# Mutating a minibinder against a Lachnospiraceae PARP-type domain-containing protein

Target sequence: MGVNIAARIRSAGEPIGRTTKKGAVECKVKCQGCGEDITSDGVLVGVEYVKTKRGSEWFFHTECMGKIWGRKIV

Starting binder: NNYENMSAKELEIMFEDLLDEADLLMDEAYNYPEYRRKATIIVAKLIMSRKKLKTKSNKTVYRMYRRIRRILRLIKRRFKAEAAANQ

Modelled complex:
């Protein structure tokens, strides 16, 4: 089963005052790179998601990860 | 064999473990913005380096892993020293 990022945001995030057609509360999380909101009802093609073995959930814009990579090559 | 013959599966496990180390640093450094920023950079680099298993040799990706591991361990050492000095 693939990862549904919108569902993960709805589970992990803060309510934003909107609902899905099925009545689920839409939520937001923060991008770990830039600190801006990522909403569960937004365009999520450019969003990366990772859950660590510790259980932490990380959300990044793909663009933000690219900026980090481009500055520091290891 | 020295780690030059590591499988992609073994490398994925190693990246996952190192990701947990960086995640723990993020959590421990809740009052240290500079160390939180460094942990975030390391997490992003680990995610992107792991993706290179699809396009780079295992040897090349292992070198990337080792470099990130070395940097993370230096940052952790510095954080622990700074946190201890501030108690």
């Amino acid at each position: 089963m693939g990862v549904n990022i919108a569902a993960r945001i709805r589970s992990a995030g803060e309510p934003i005052g909107r609902t899905t057609k099925k009545g689920a509360v839409e939520c937001k999380v923060k991008c770990q790179g830039c600190g801006e909101d990522i909403t569960s009802d937004g365009v999520l093609v450019g969003v990366e998601y990772v859950k660590t073995k510790r259980g932490s959930e990380w959300f990044f814009h793909t663009e933000c990860m690219g900026k980090i990579w481009g500055r520091k090559i290891v | 064999n020295n780690y030059e013959n590591m499988s992609a599966k073994e490398l994925e496990i190693m990246f996952e473990d190192l990701l947990d180390e960086a995640d723990l640093l993020m959590d421990e450094a809740y009052n240290y913005p500079e160390y939180r920023r460094k942990a975030t950079i390391i997490v992003a680099k680990l995610i992107m380096s792991r993706k290179k298993l699809k396009t780079k040799s295992n040897k090349t990706v292992y070198r990337m892993y080792r470099r990130i591991r070395r940097i993370l361990r230096l940052i952790k050492r510095r954080f622990k020293a700074e946190a201890a000095a501030n108690q």

All structures and outcomes here were computed from models of the interface, not measured.

## Lys45Gln + Arg50Ala

Lys45Gln + Arg50Ala gave a large loss in predicted binding. On binder helix 2, Lys45 had grazed target Ile68, Trp69 and Ile73, while Gln45 rested against Trp69 alone. Ala50 gave up arginine's light touch on target Val50, and binder Lys52 left Trp69. These small contact changes did not fully explain the drop.

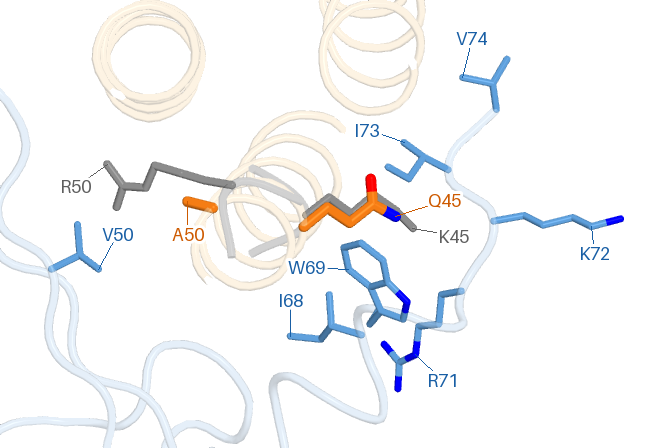
Lys45Gln + Arg50Ala near target Val50, Ile68, Trp69 and Ile73, with old side chains gray, new ones orange and target residues blue. The close-ups each come from a single predicted structure, whose polar contacts are dashed; the text counts only contacts that most of the models share.

## Ile47Val + Arg67Lys

With Ile47Val + Arg67Lys, the modelled complex stayed about as strong as before. The shorter Val47 on helix 2 kept target Val50 and Met65 but no longer reached Phe60, and binder Lys52 again left Trp69. Position 67, on helix 3, had no lasting target contact either way.

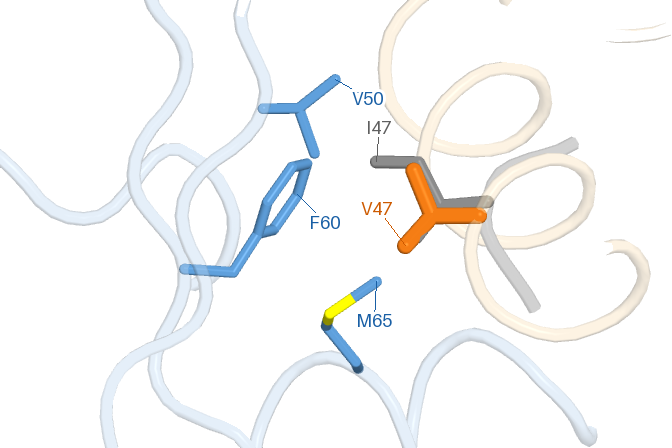
Ile47Val with target Val50, Phe60 and Met65.

## Glu16Asp + Thr40Ile

For Glu16Asp + Thr40Ile, predicted affinity was higher than for the running best. Either acid at position 16, on helix 1, only brushed target Lys53. Ile40 met the same target residues as threonine: Gln32, Trp58 and Phe60. Replacing a hydroxyl with hydrocarbon plausibly suited those aromatic rings, though neither mutation was tested alone. Both were carried forward.

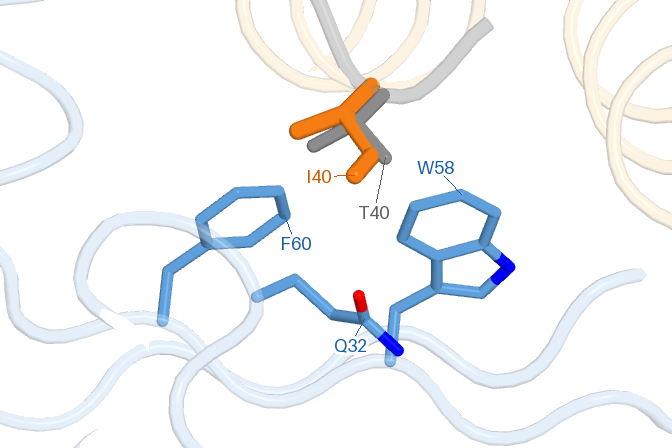
Thr40Ile with target Gln32, Trp58 and Phe60.

## Ile41Ala + Ser49Ala

The binder carrying Ile41Ala + Ser49Ala outperformed the running best in predicted binding. On helix 2, Ala41 kept target Ile73 but released Ile68, and Ala49 settled against Trp69, which serine had only skimmed. Binder Lys45 gained a hydrogen bond to the target's Ile68 backbone, while binder Leu19 eased away from Thr52.

Small, helix-favoring alanines may have let this helix seat better. Both mutations joined the running best.

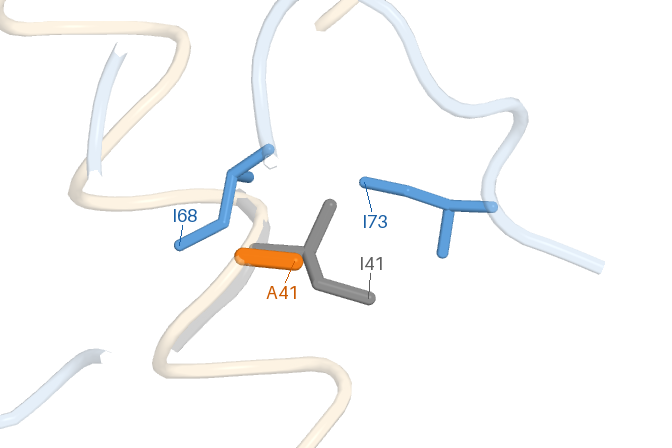
Ile41Ala with target Ile68 and Ile73.

## Asn2Leu + Leu74Ile

Carrying Asn2Leu + Leu74Ile, the binder was essentially unchanged in predicted binding. Neither the N-terminal loop position nor the helix 3 position engaged the target consistently, before or after. Neither mutation was kept.

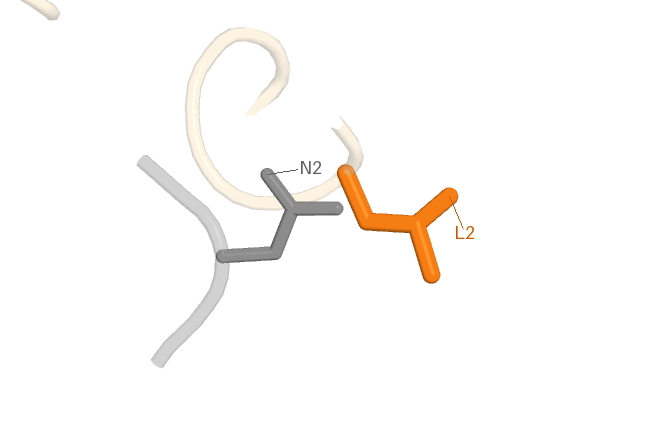
Asn2Leu, with the old binder overlaid on the new pose and no target residue near enough to draw.

## Met26His + Lys45Gln

Met26His + Lys45Gln scored as a loss in predicted binding. His26, on helix 1, still lay against target Trp58. In the running best, Lys45 hydrogen-bonded to the backbone of target Ile68, Trp69 and Arg71, around the end of a helix, where exposed carbonyls generally welcome an ammonium group.

Gln45 kept side-chain contact with Trp69 and Ile73 but lost those bonds, a likely cost. New contacts from binder Lys38 to target Ile73 and binder Ile71 to target Val74 did not rescue the variant.

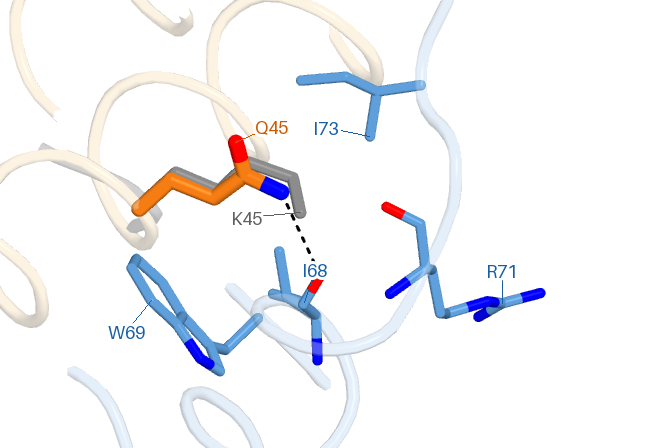
Lys45Gln with target Ile68, Trp69, Arg71 and Ile73.

## Lys54Ser + Leu74Ile

With Lys54Ser + Leu74Ile, the complex was predicted to hold about as well as the running best. Binder positions 54 (helix 2) and 74 (helix 3) stayed clear of the interface, which probably explained the indifference.

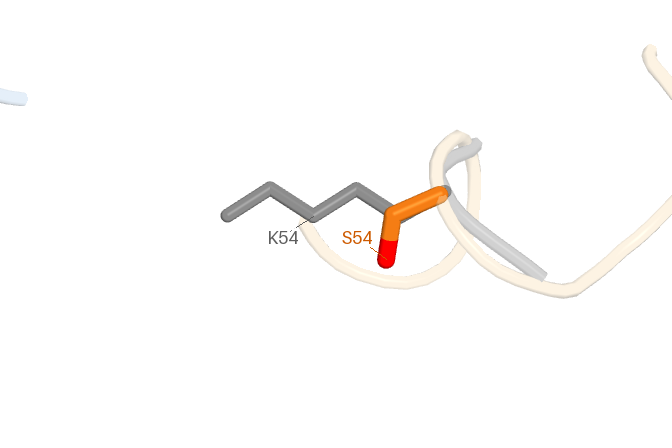
Lys54Ser, with no target residue near enough to draw.

## Asp27Glu + Met48Tyr

For Asp27Glu + Met48Tyr, expected affinity was similar to that of the running best. Glu27, on helix 1, preserved the salt bridge to target Arg54. Tyr48, on helix 2, covered target Met65 and Trp69 as methionine had and also reached Gly66, while binder Lys51 drew closer against Glu48. The extra contact brought no clear benefit, and the pair was not kept.

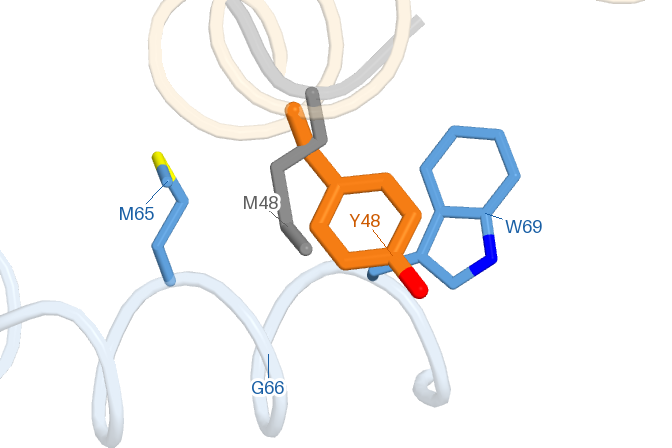
Met48Tyr with target Met65, Gly66 and Trp69.

## Met26Phe + Lys45Met

The binder with Met26Phe + Lys45Met underperformed the running best in predicted binding. Phe26 maintained contact with target Trp58. Met45 still leaned on Trp69 and Ile73, but it had no donor for the backbone hydrogen bonds, and binder Met64 lost Trp69. Lysine's greasy stem thus seemed to be only part of its value.

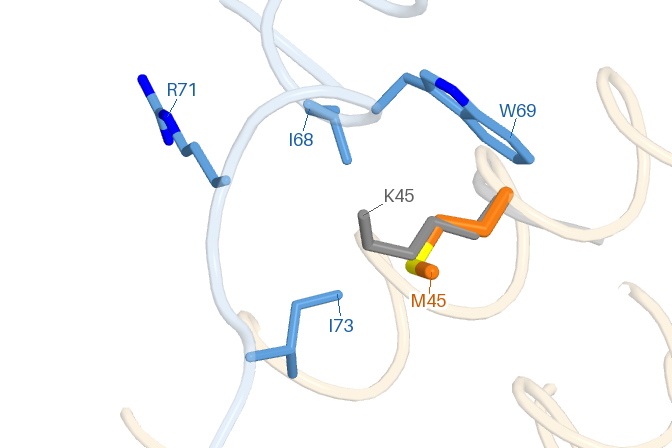
Lys45Met with target Ile68, Trp69, Arg71 and Ile73.

## Lys45Arg + Lys51Arg

Carrying Lys45Arg + Lys51Arg, the binder was impaired in predicted binding. Arg51 retained the salt bridge to target Glu48. Arg45 bonded to the backbone of Trp69 and Arg71 but missed Ile68, and binder Ala49 and Met64 both came off Trp69. With the charges preserved, the broader guanidinium group may simply have fitted less well.

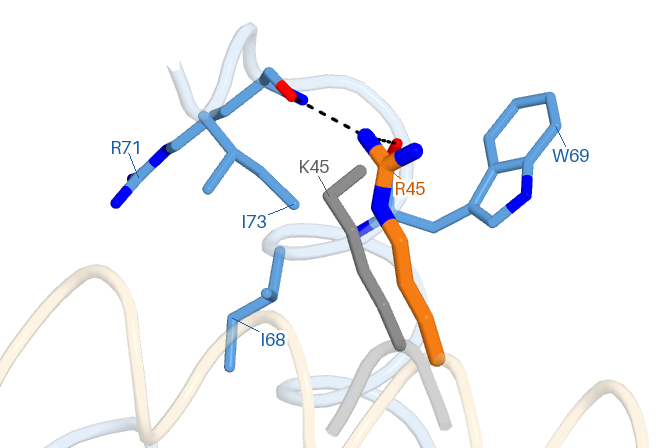
Lys45Arg with target Ile68, Trp69, Arg71 and Ile73.

## Asp23Tyr + Ala41Thr

Asp23Tyr + Ala41Thr produced a large predicted loss, and the complex could not be modelled reliably enough to read new contacts. Asp23, on helix 1, had hydrogen-bonded to target Thr52, Ser56 and Trp58 and formed a salt bridge with Arg54. A bulky, neutral ring would be unlikely to reproduce that network, though threonine could also have disturbed Ala41's fit against target Ile73.

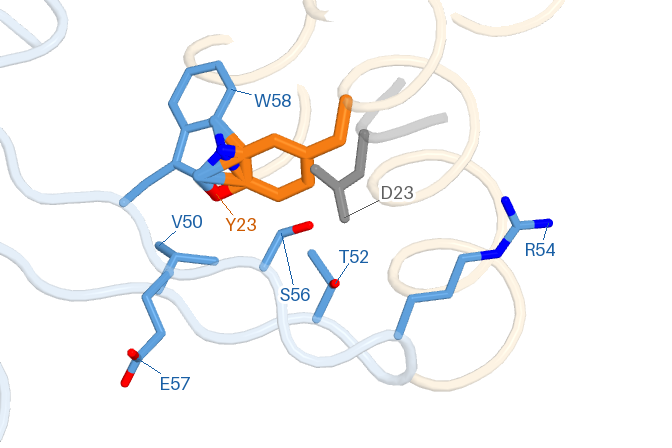
Asp23Tyr with target Thr52, Arg54, Ser56 and Trp58.

## Asp16Gln + Lys45Tyr

Owing to Asp16Gln + Lys45Tyr, the modelled complex weakened. Gln16 made fuller contact with target Lys53 and hydrogen-bonded to the backbone of target Lys51. Tyr45 lay against Ile68, Trp69 and Ile73 but kept only the backbone bond to Arg71, and binder Lys38 lost Ile73. Added surface apparently could not replace lysine's bonding.

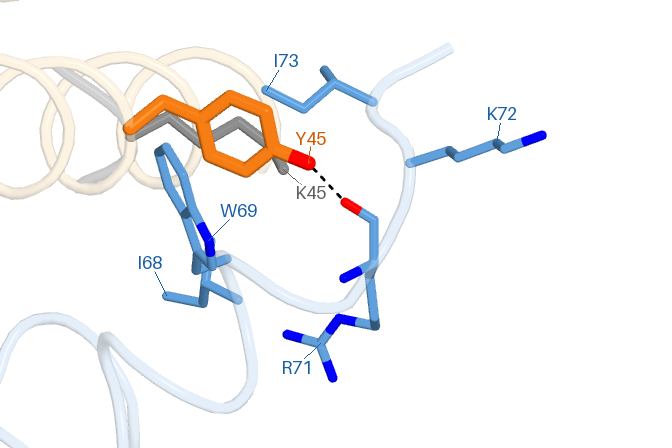
Lys45Tyr with target Ile68, Trp69, Arg71 and Ile73.

## Val43Asn + Lys51Phe

For Val43Asn + Lys51Phe, predicted affinity was far lower than for the running best. On helix 2, polar Asn43 kept target Trp58 but lost Phe60. Phe51 traded the Glu48 salt bridge for contact with target Phe60 and Met65.

Binder Lys38, Ile47 and Met48 found new contacts, but Asp20 lost its backbone bonds to target Lys53 and Arg54, and Asp23 its salt bridge. The binder seemed to have shifted at the expense of its polar anchors.

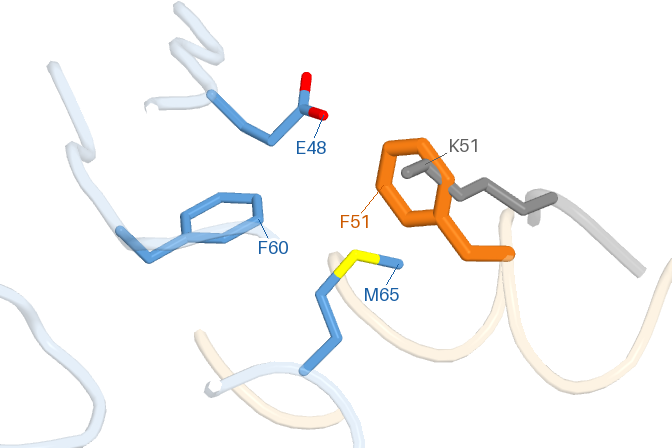
Lys51Phe with target Glu48, Phe60 and Met65.

## Met48Glu + Thr60Glu

The binder carrying Met48Glu + Thr60Glu fell far short of the running best in predicted binding. Binder Glu48 kept target Met65 but lost Trp69, and Lys45 lost its backbone bonds, despite added contacts from binder Leu19 and Lys38. Position 60, on helix 3, stayed off the interface. The likelier culprit was a carboxylate on the nonpolar patch that had accepted methionine and tyrosine.

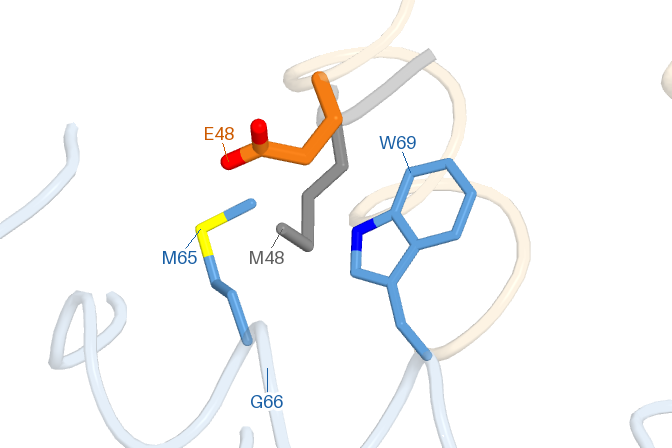
Met48Glu with target Met65, Gly66 and Trp69.

## Leu19Glu + Lys45Arg

With Leu19Glu + Lys45Arg, the binder was heavily impaired in predicted binding. Leu19, on helix 1, had lightly touched target Val50 and Thr52. Glu19 instead bonded to the Lys53 backbone, and binder Asp20 lost its own bond there, suggesting competition. Arg45 retained only the Ile68 backbone bond and Trp69 contact, while binder Ala49 and Met64 again left Trp69.

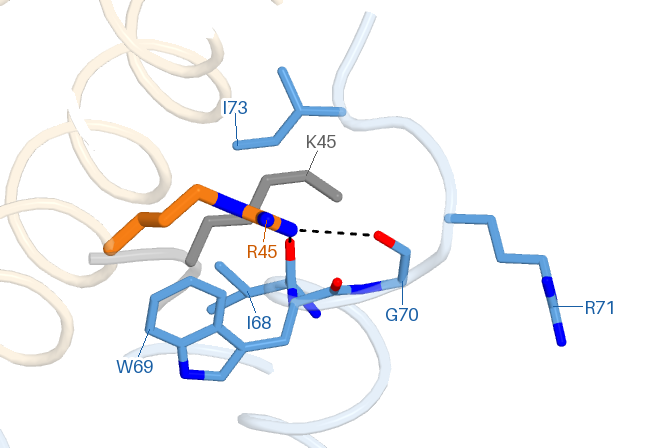
Lys45Arg with target Ile68, Trp69, Arg71 and Ile73.

## Asp20Gln + Met26Ile

Asp20Gln + Met26Ile scored as a large loss in predicted binding. Gln20 stayed beside target Lys53 and Arg54 but no longer bonded to their backbone. Ile26 still touched target Trp58, although binder Asp23 lost its hydrogen bond to that residue. A short carboxylate probably suited this basic loop better than a longer, neutral amide.

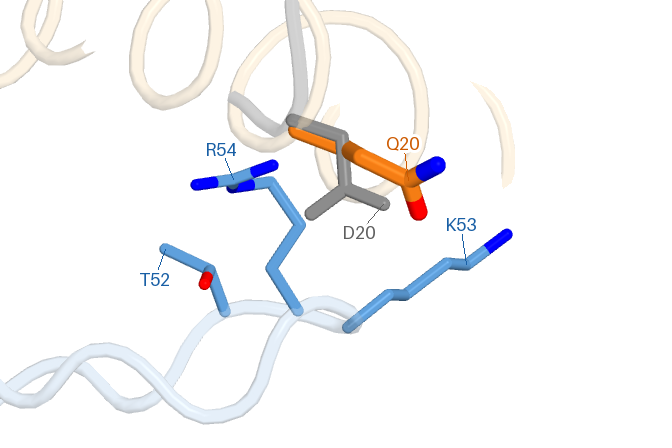
Asp20Gln with target Thr52, Lys53 and Arg54.

## The overall best design and what the target favors

The best design carried Glu16Asp + Thr40Ile + Ile41Ala + Ser49Ala. It was predicted to bind far better than the start, with a confidently modelled interface.

Final binder: NNYENMSAKELEIMFDDLLDEADLLMDEAYNYPEYRRKAIAIVAKLIMARKKLKTKSNKTVYRMYRRIRRILRLIKRRFKAEAAANQ

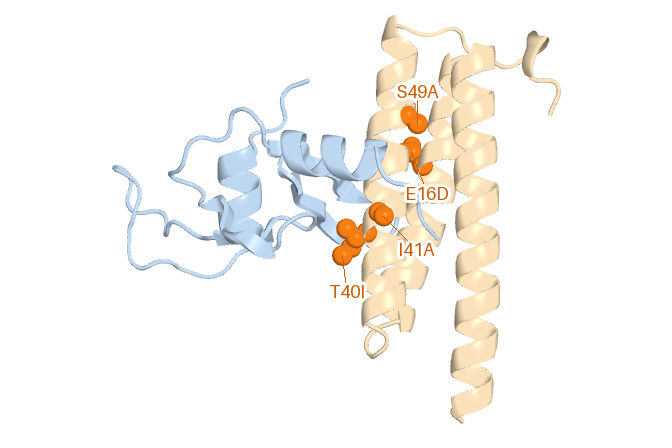
The final complex, with the target pale blue, the binder pale orange and side chains differing from the start as orange spheres.

Since mutations came in pairs, the preferences at single positions were inferences. On helix 1, the predictions favored acids facing the target's Lys53–Arg54 loop: aspartate at 20 and 23, and either aspartate or glutamate at 27. Met26 lay against target Trp58, and its replacements appeared only in weaker variants.

On helix 2, they favored nonpolar Ile40 and Val43 against target Trp58 and Phe60, isoleucine or valine at 47, and methionine or tyrosine at 48 over target Met65 and Trp69. Alanines suited 41 and 49. Lys45 bonded to the target backbone at Ile68, Trp69 and Arg71, and Lys51 paired with target Glu48.

The predictions argued against replacing Lys45, even with arginine, and against removing the acids at 20 or 23. Polar or charged groups at 19, 43 or 48 and an aromatic ring at 51 also came with large predicted losses.